# Fitting a nanobody to a glutathione peroxidase-like protein

A site made of loops and helices asks a binder to do two things at once: supply hydrogen-bond partners for exposed backbone and polar groups, and cover the nonpolar side chains between them. A 118-residue nanobody faced this problem on a glutathione peroxidase-like protein from *Atheta coriaria*. All structures and binding outcomes here were predicted by computer, not measured.

Target sequence: MSQRVTRSAAAAGGKKPTLELPMEAKKVSKPKKTPTAKATKKAEETQKTAAIPENGDKAADDSIYAFTANDIKGTPVSLDKYKGHVCIIVNVASRCGHTKINYQQLVDLYEKYADDKGLKILAFPCNQFGAQEPGTPEAICKFVEKYNVKFDMFEKINVNGPNAHPLYKFLSSKLPDPKGKGDKIKWNFTKFIIDVDGKPVERFTPATKPITLVETLNKYW

Starting nanobody: QVQLVESGGGLVQPGGSLRLSCAASGFSLRNYEVNWYRQVPGQGLEWVTSILDDENIAYADSVKGRFTVSRDNPKSTVSLQMNSLKPEDTGVYYCMAIQYDDYDDRHWGQGTQVTVSS

Folding the sequences together gives this model.
């Protein structure tokens, strides 16, 4: 039994500690001096969204209305409730340099266009980018109160990888990254515009300020 | 050669201050969001702060009010002023820069040790 040889320990030693981050975060360089964090952890969020059935009857349409997602309280919401509304779907985080401007301007858009144009905003917390959304649903709700958020907050999900929520697999497959770099979501605050028939029509990078989306929204309502 | 280099770490007594620097060489930090993380002994990597620009900054609750991040784009540097340091702030501090129009363009520094010891 004498593998006191800590071969596995030696192999693990010296690796840079990682947060419980998506696969992309595992490219982090290794420091040497301190004990390493556990490696190889997959996202601790289990495949809970895998229990949400995808609509088996795809003959109806090629739209977001085929999907169900849990709201921030864990209650299933059929996305067909958004029929007839232009929507913004956005993955969000509370601990990002983009957080303040995005939440402020998403709130501003909603205040101006929710009643006037029927705008809906569906915000999905996601911890896959820089581990910048680690909080519980309660912590996220408390955070968004500072911005007076009135649009729809959903449960935290994965947006990339094998455990990505089916909605995001659909969105990514329909609209690749605007910079021509594949279909994966690249960072916090990627925006999708959905038309009144539930079809994804445009995708915007995280750097796109929400207020500038008005020009595009005007094409669809 | 493209790299980020942290500096300014050291040993300090509780209540003391340190100023960390994150310097880019071979590229400009213009159009990069810069993040600070720390590896705390016995814990994983912890997010500390993010800066996009002077008006768009976020801090972890554990450091808010004590730490101040700032950037100097002409010098391609970001600074982290750490005041009222506590033993639990001990760790290796890393900066990470991510380009906000091309999120595959990102760089990590090699880290600088901060030790807060009574």
């Amino acid at each position: 039994m004498s593998q006191r040889v800590t071969r596995s320990a030696a192999a693990a030693g010296g690796k840079k500690p990682t947060l419980e981050l998506p696969m992309e975060a595992k490219k982090v360089s290794k420091p040497k001096k301190t004990p390493t964090a556990k490696a190889t952890k997959k996202a601790e969020e289990t495949q809970k969204t895998a229990a949400i059935p995808e609509n088996g009857d795809k003959a109806a349409d090629d739209s977001i209305y085929a999907f169900t997602a849990n709201d921030i309280k864990g209650t299933p919401v059929s996305l067909d409730k958004y029929k007839g509304h232009v929507c913004i779907i956005v993955n969000v985080a509370s601990r990002c340099g983009h957080t303040k401007i995005n939440y402020q301007q998403l709130v501003d858009l909603y205040e101006k266009y929710a009643d006037d144009k029927g705008l809906k905003i569906l915000a999905f917390p996601c911890n896959q980018f820089g581990a910048q959304e680690p909080g519980t649903p309660e912590a996220i709700c408390k955070f968004v109160e500072k911005y007076n958020v009135k649009f729809d907050m959903f449960e935290k999900i994965n947006v990339n990888g094998p455990n990505a929520h089916p909605l995001y697999k659909f969105l990514s497959s329909k609209l690749p990254d605007p910079k021509g770099k594949g279909d994966k979501i690249k960072w916090n605050f990627t925006k999708f515009i959905i038309d009144v028939d539930g079809k994804p029509v445009e995708r915007f990078t995280p750097a796109t300020k929400p207020i500038t989306l008005v020009e595009t929204l005007n094409k669809y309502w | 050669q493209v790299q980020l280099v942290e500096s300014g770490g050291g040993l300090v007594q509780p209540g003391g201050s340190l100023r960390l620097s994150c310097a880019a060489s071979g590229f400009s930090l213009r159009n990069y969001e810069v993040n600070w993380y720390r590896q705390v002994p016995g814990q994983g990597l912890e997010w500390v702060t993010s800066i996009l620009d002077d008006e768009n900054i976020a801090y972890a609750d554990s450091v808010k009010g004590r730490f101040t991040v700032s950037r100097d784009n002409p010098k391609s540097t970001v600074s982290l002023q750490m005041n009222s340091l506590k033993p639990e702030d001990t760790g290796v501090y890393y900066c990470m820069a991510i380009q906000y129009d091309d999120y595959d363009d990102r760089h990590w520094g090699q880290g600088t040790q901060v030790t807060v010891s009574s």

Residues are numbered sequentially along each chain, not by an antibody scheme. In the starting model, the binder's CDR1 and CDR2 lay along target R95 to I101 and reached Q132, while CDR3 gathered around target W187. Each mutant was made from the running best and compared with it.

## A58M+Q99G

A58M in CDR2 with Q99G in CDR3 gave a predicted gain and became the running best. The alanine had touched only target R95, whereas methionine also reached F143, and in the shifted pose binder S50 gained a hydrogen bond to the R95 backbone. Position 99 had no stable contact before or after. Extra nonpolar coverage plausibly helped, but neither substitution was tested alone.

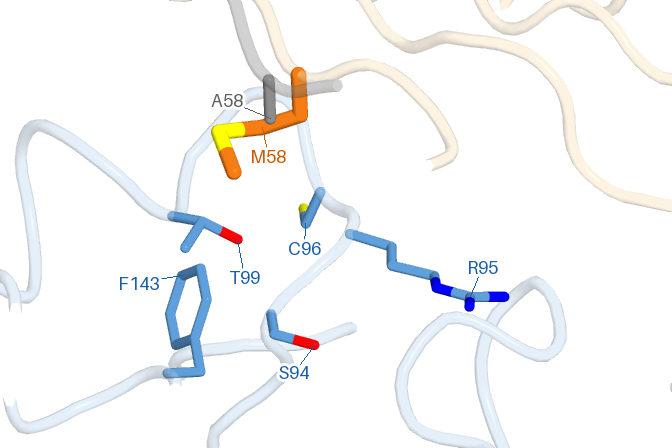
A58M beside target R95 and F143, with the old side chain gray, the new one orange and target residues blue. In every panel, a dashed line is a polar contact in that particular model; some don't hold up in repeat predictions, and the text doesn't count them.

## I98V

I98V in CDR3 was predicted to be helpful and was carried forward. Both side chains rested against target W187. Valine, one carbon smaller but still branched and nonpolar, may have let the loop settle more comfortably against the indole ring.

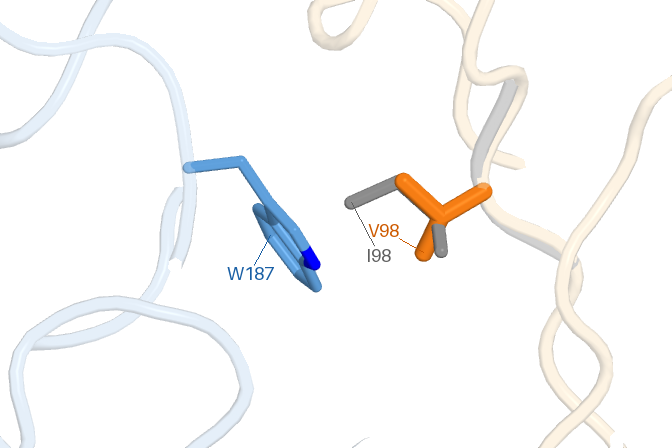
I98V at target W187, with the old binder superposed on the new pose.

## Y100S+R106Y

The CDR3 pair Y100S+R106Y produced a large predicted loss and was discarded. Position 100 left target H98 and only grazed A207, while position 106 left W187 for glancing contact with P17 and T18. Binder E33 also lost its hydrogen bonds to target G97 and W187, suggesting that the disruption spread beyond CDR3.

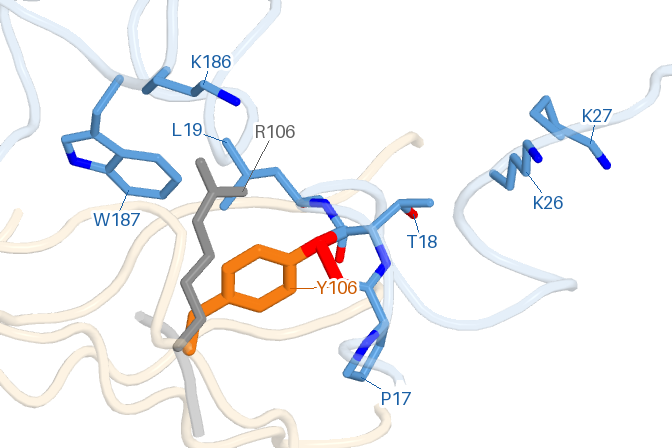
R106Y with target P17, T18 and W187.

## D105Q

D105Q in CDR3 was predicted to be harmless, and the running best stood. Neither side chain held a target contact, which probably explains why removing the charge mattered little.

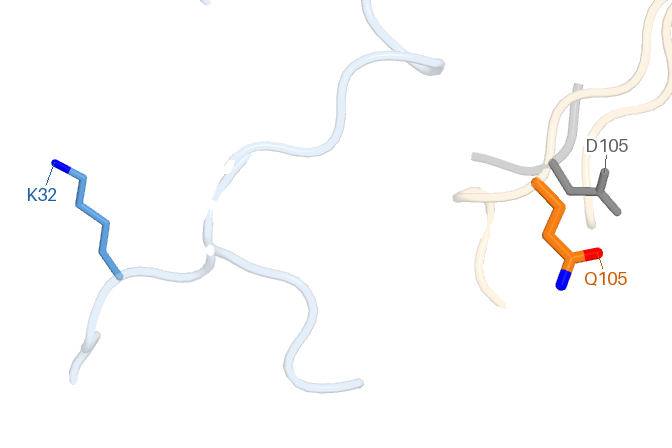
D105Q near target K32.

## N56H+D104H

Combining N56H in CDR2 with D104H in CDR3 was predicted to be very harmful. Binder N56 had hydrogen-bonded to the backbone of target I101, while D104 had no stable partner at this stage. The rejected mutant could not be placed reliably, so its contacts offered no explanation.

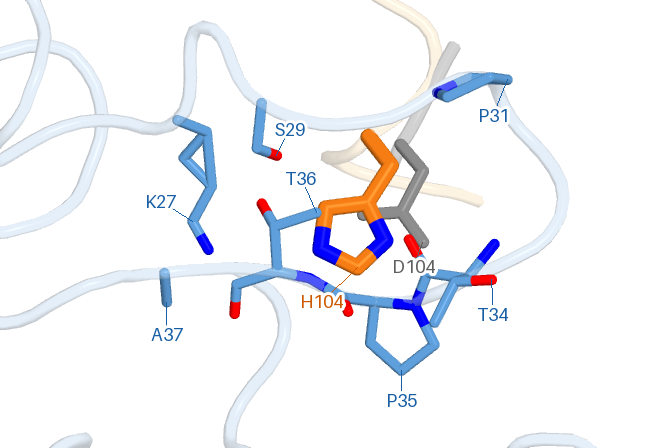
D104H superposed on the earlier pose, near target K27, S29 and P31.

## E33D+D105L

A large predicted loss followed E33D in CDR1 with D105L in CDR3, and both were dropped. Binder E33 had bridged the target's G97 backbone and W187, whereas D105 had no partner. Aspartate may be too short to span that gap, but the pose was uncertain and the two effects were not separated.

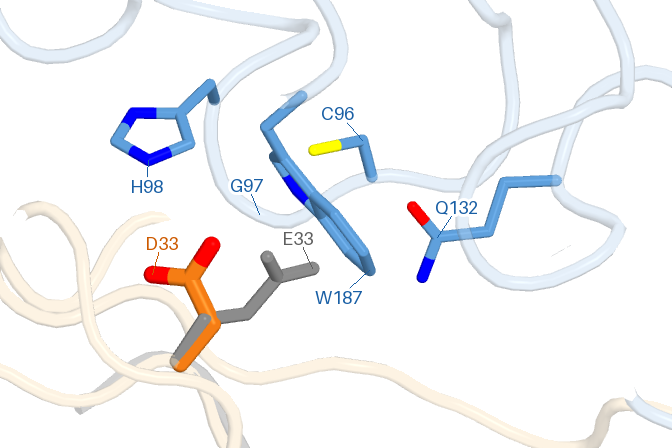
E33D superposed on the earlier pose, with target G97, H98 and W187.

## N56S

On its own, N56S in CDR2 was predicted to be very harmful and was rejected. The hydrogen bond to the target's I101 backbone disappeared, as did binder E33's bonds to G97 and W187. A new bond from binder D101 to target T205 did not compensate. The asparagine amide apparently helped hold the wider interface in register.

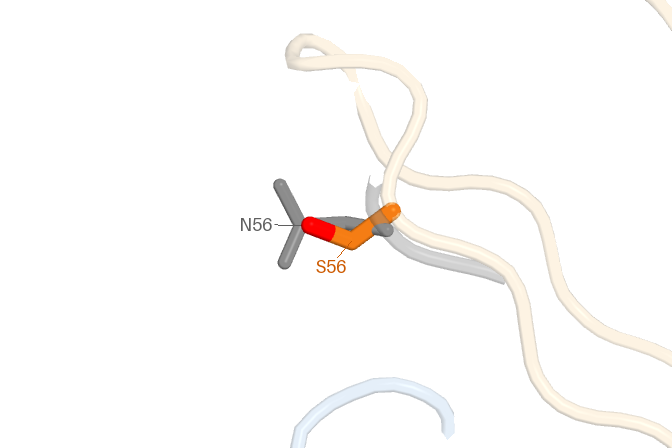
N56S, with the old binder superposed on the new pose.

## M58F

M58F in CDR2 brought a large predicted loss, so methionine stayed. It had lain against target T99 and F143, where a rigid ring may fit less readily than a flexible chain. No dependable pose emerged to confirm this.

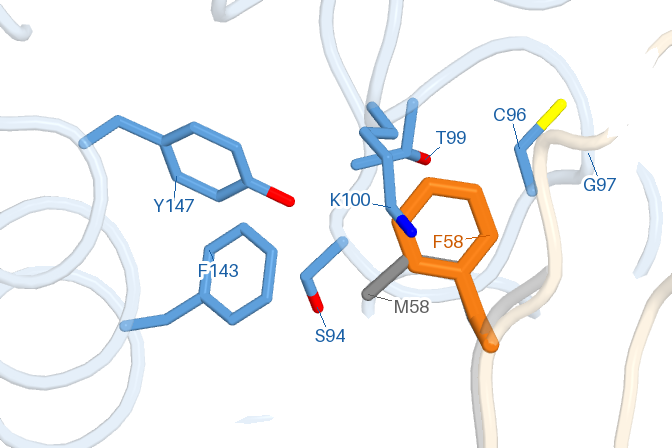
M58F superposed on the earlier pose, among target T99, F143 and Y147.

## N35D

N35D in CDR1 left predicted binding essentially unchanged and was not retained. Aspartate preserved the hydrogen bond to target Q132, consistent with either side chain acting as an acceptor. Binder framework residues Y37 and L45 gained contact with target L19, without net benefit.

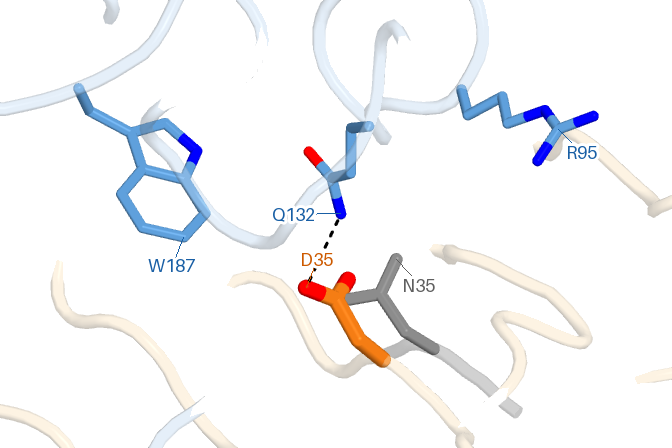
N35D with target R95, Q132 and W187.

## L52T

The CDR2 substitution L52T was predicted to be strongly harmful and was set aside. Leucine had covered target G97 and H98, but the shorter, more polar threonine reached only G97. Hydrogen bonds from binder E33 to target W187 and from binder S50 to the R95 backbone also vanished, so leucine probably supported its polar neighbours.

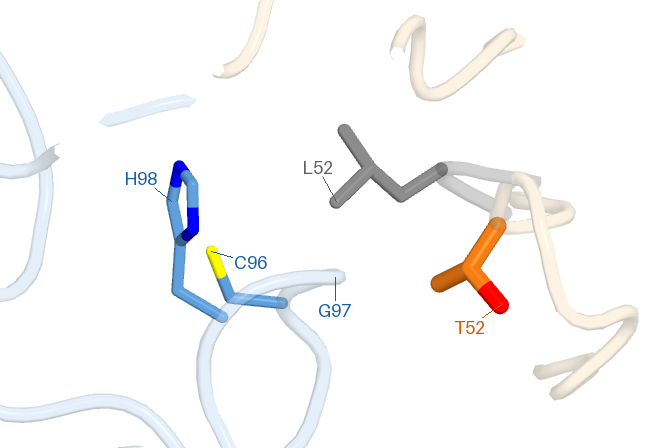
L52T against target C96, G97 and H98.

## D104E

D104E in CDR3 was predicted to be harmless but was not adopted. Where aspartate had lacked a stable partner, the longer glutamate formed a salt bridge with target K186, and binder D102 met K181. The cost of removing water from these charges may have offset the attraction.

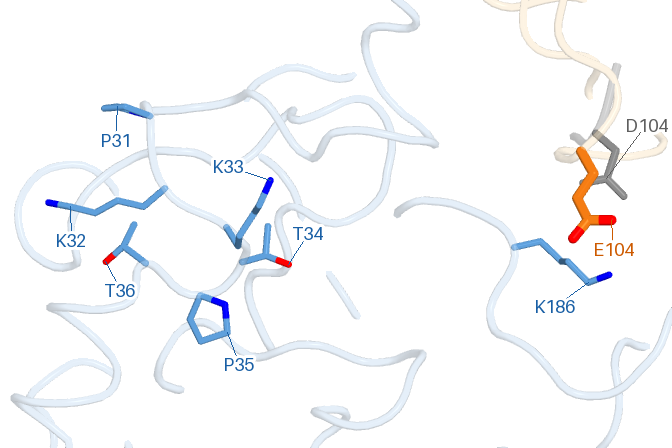
D104E with target K186 and the stretch from P31 to T36.

## Y103R+D104M

Together, Y103R and D104M in CDR3 caused a large predicted loss and were discarded. The tyrosine had nestled against target K186, W187 and P206 while hydrogen-bonding to H98 and the A207 backbone. Arginine kept none of this, and methionine merely brushed target N127 and A131. Losing the tyrosine was the likelier cause, though it was not isolated.

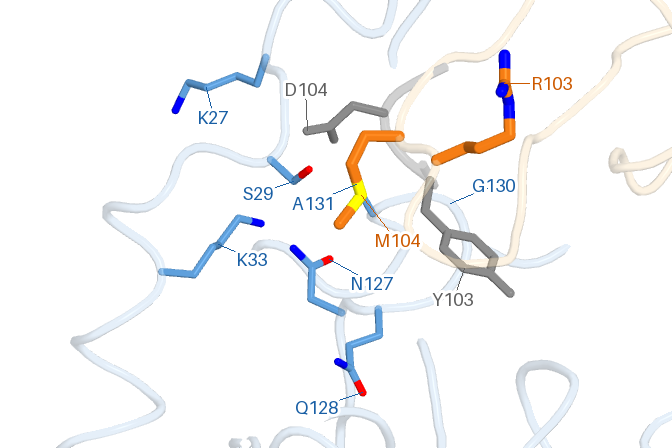
Y103R+D104M near target N127 and A131, with the old binder superposed on the new pose.

## D105E+R106M

The CDR3 mutant D105E+R106M was predicted to be harmless, leaving the running best in place. Position 105 remained free, and binder Y103 lost its bond to the target's A207 backbone. Methionine lay against target W187 as arginine had, suggesting that this contact depended more on a flexible chain than on charge.

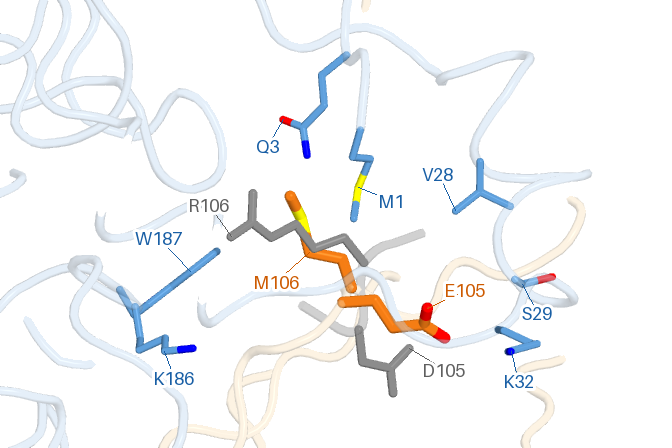
D105E+R106M with target K32, K186 and W187.

## D54E+R106K

D54E in CDR2 with R106K in CDR3 yielded a predicted gain and became the running best. Neither acid at position 54 engaged the target steadily, and lysine preserved the contact with W187. Binder L45 gained contact with target L19, but that had also happened without benefit in N35D, so the contacts left the gain unexplained.

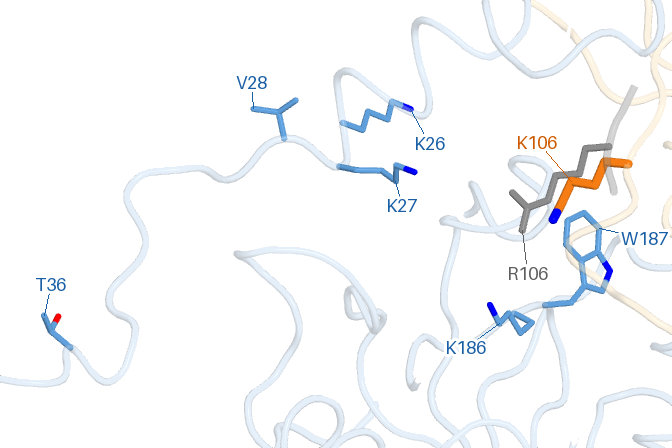
R106K beside target K186 and W187.

## V98T

V98T in CDR3 was predicted to be very harmful, and valine was kept. Threonine has nearly the same shape but replaces a methyl group with a hydroxyl, and it scarcely reached target W187. The ring appeared to need a nonpolar partner here.

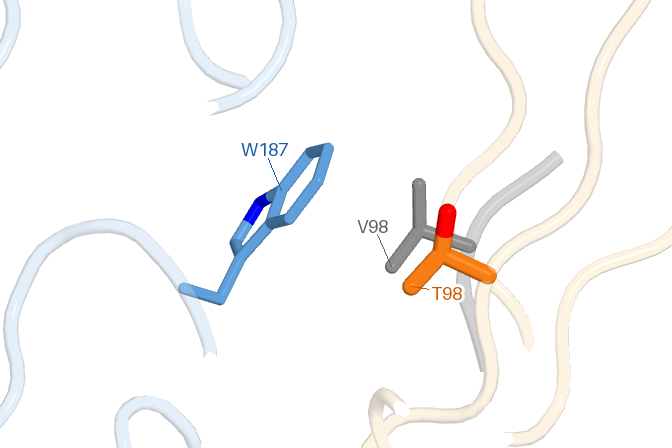
V98T at target W187.

## Y100T

Y100T in CDR3 was predicted to be helpful and was retained. By now the tyrosine only grazed target A207, and threonine lightly touched H98 and A207. Such marginal contacts did not explain the gain, although a small branched residue may have suited the loop's conformation.

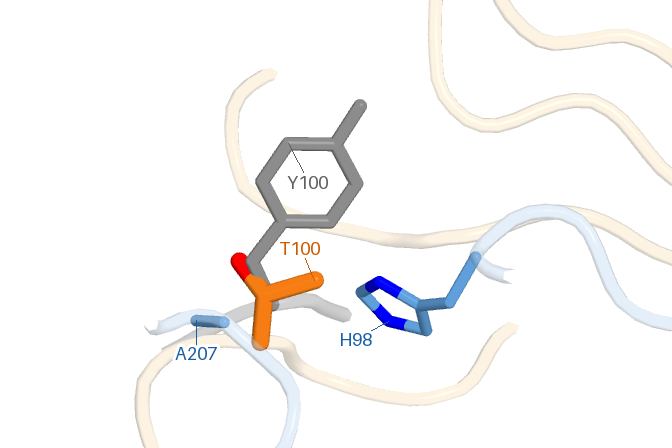
Y100T near target H98 and A207.

## D54E+A58M+I98V+Q99G+Y100T+R106K

The best design overall carried these six substitutions. It showed a large predicted gain over the start, with a confidently modelled interface.

Final nanobody: QVQLVESGGGLVQPGGSLRLSCAASGFSLRNYEVNWYRQVPGQGLEWVTSILDEENIMYADSVKGRFTVSRDNPKSTVSLQMNSLKPEDTGVYYCMAVGTDDYDDKHWGQGTQVTVSS

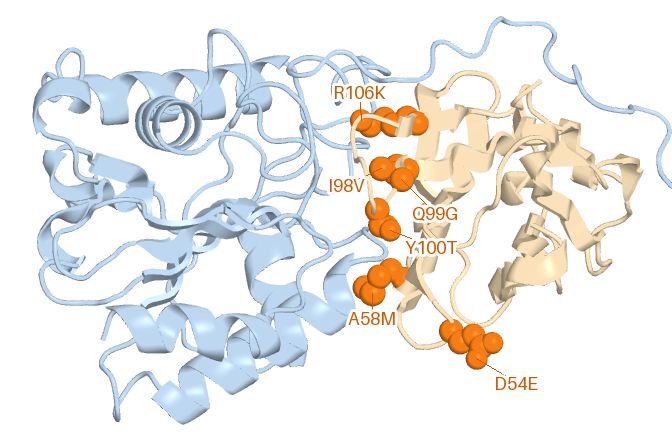
The final complex, with the target pale blue, the binder pale orange and the changed side chains as orange spheres.

## What the target wants from a binder

The predictions favored nonpolar cover for target W187, with a compact valine at binder position 98 and a long, flexible side chain such as lysine at 106. Binder Y103 combined aromatic contact there with hydrogen bonds to target H98 and A207. In CDR2, they favored leucine at 52 over target G97 and H98, and methionine at 58 against T99 and F143.

The preferred polar anchors were glutamate at binder position 33, bridging target G97 and W187, and asparagine at 56, bonding to the I101 backbone. Position 35 accepted asparagine or aspartate opposite target Q132, position 104 accepted either acid, 105 tolerated glutamine or glutamate, and 100 did better with threonine than tyrosine.

The predictions argued against threonine at 52 or 98, serine at 56 and phenylalanine at 58. Shortening E33, replacing Y103 and placing a ring at 106 also looked unfavorable, although that evidence came only from paired substitutions.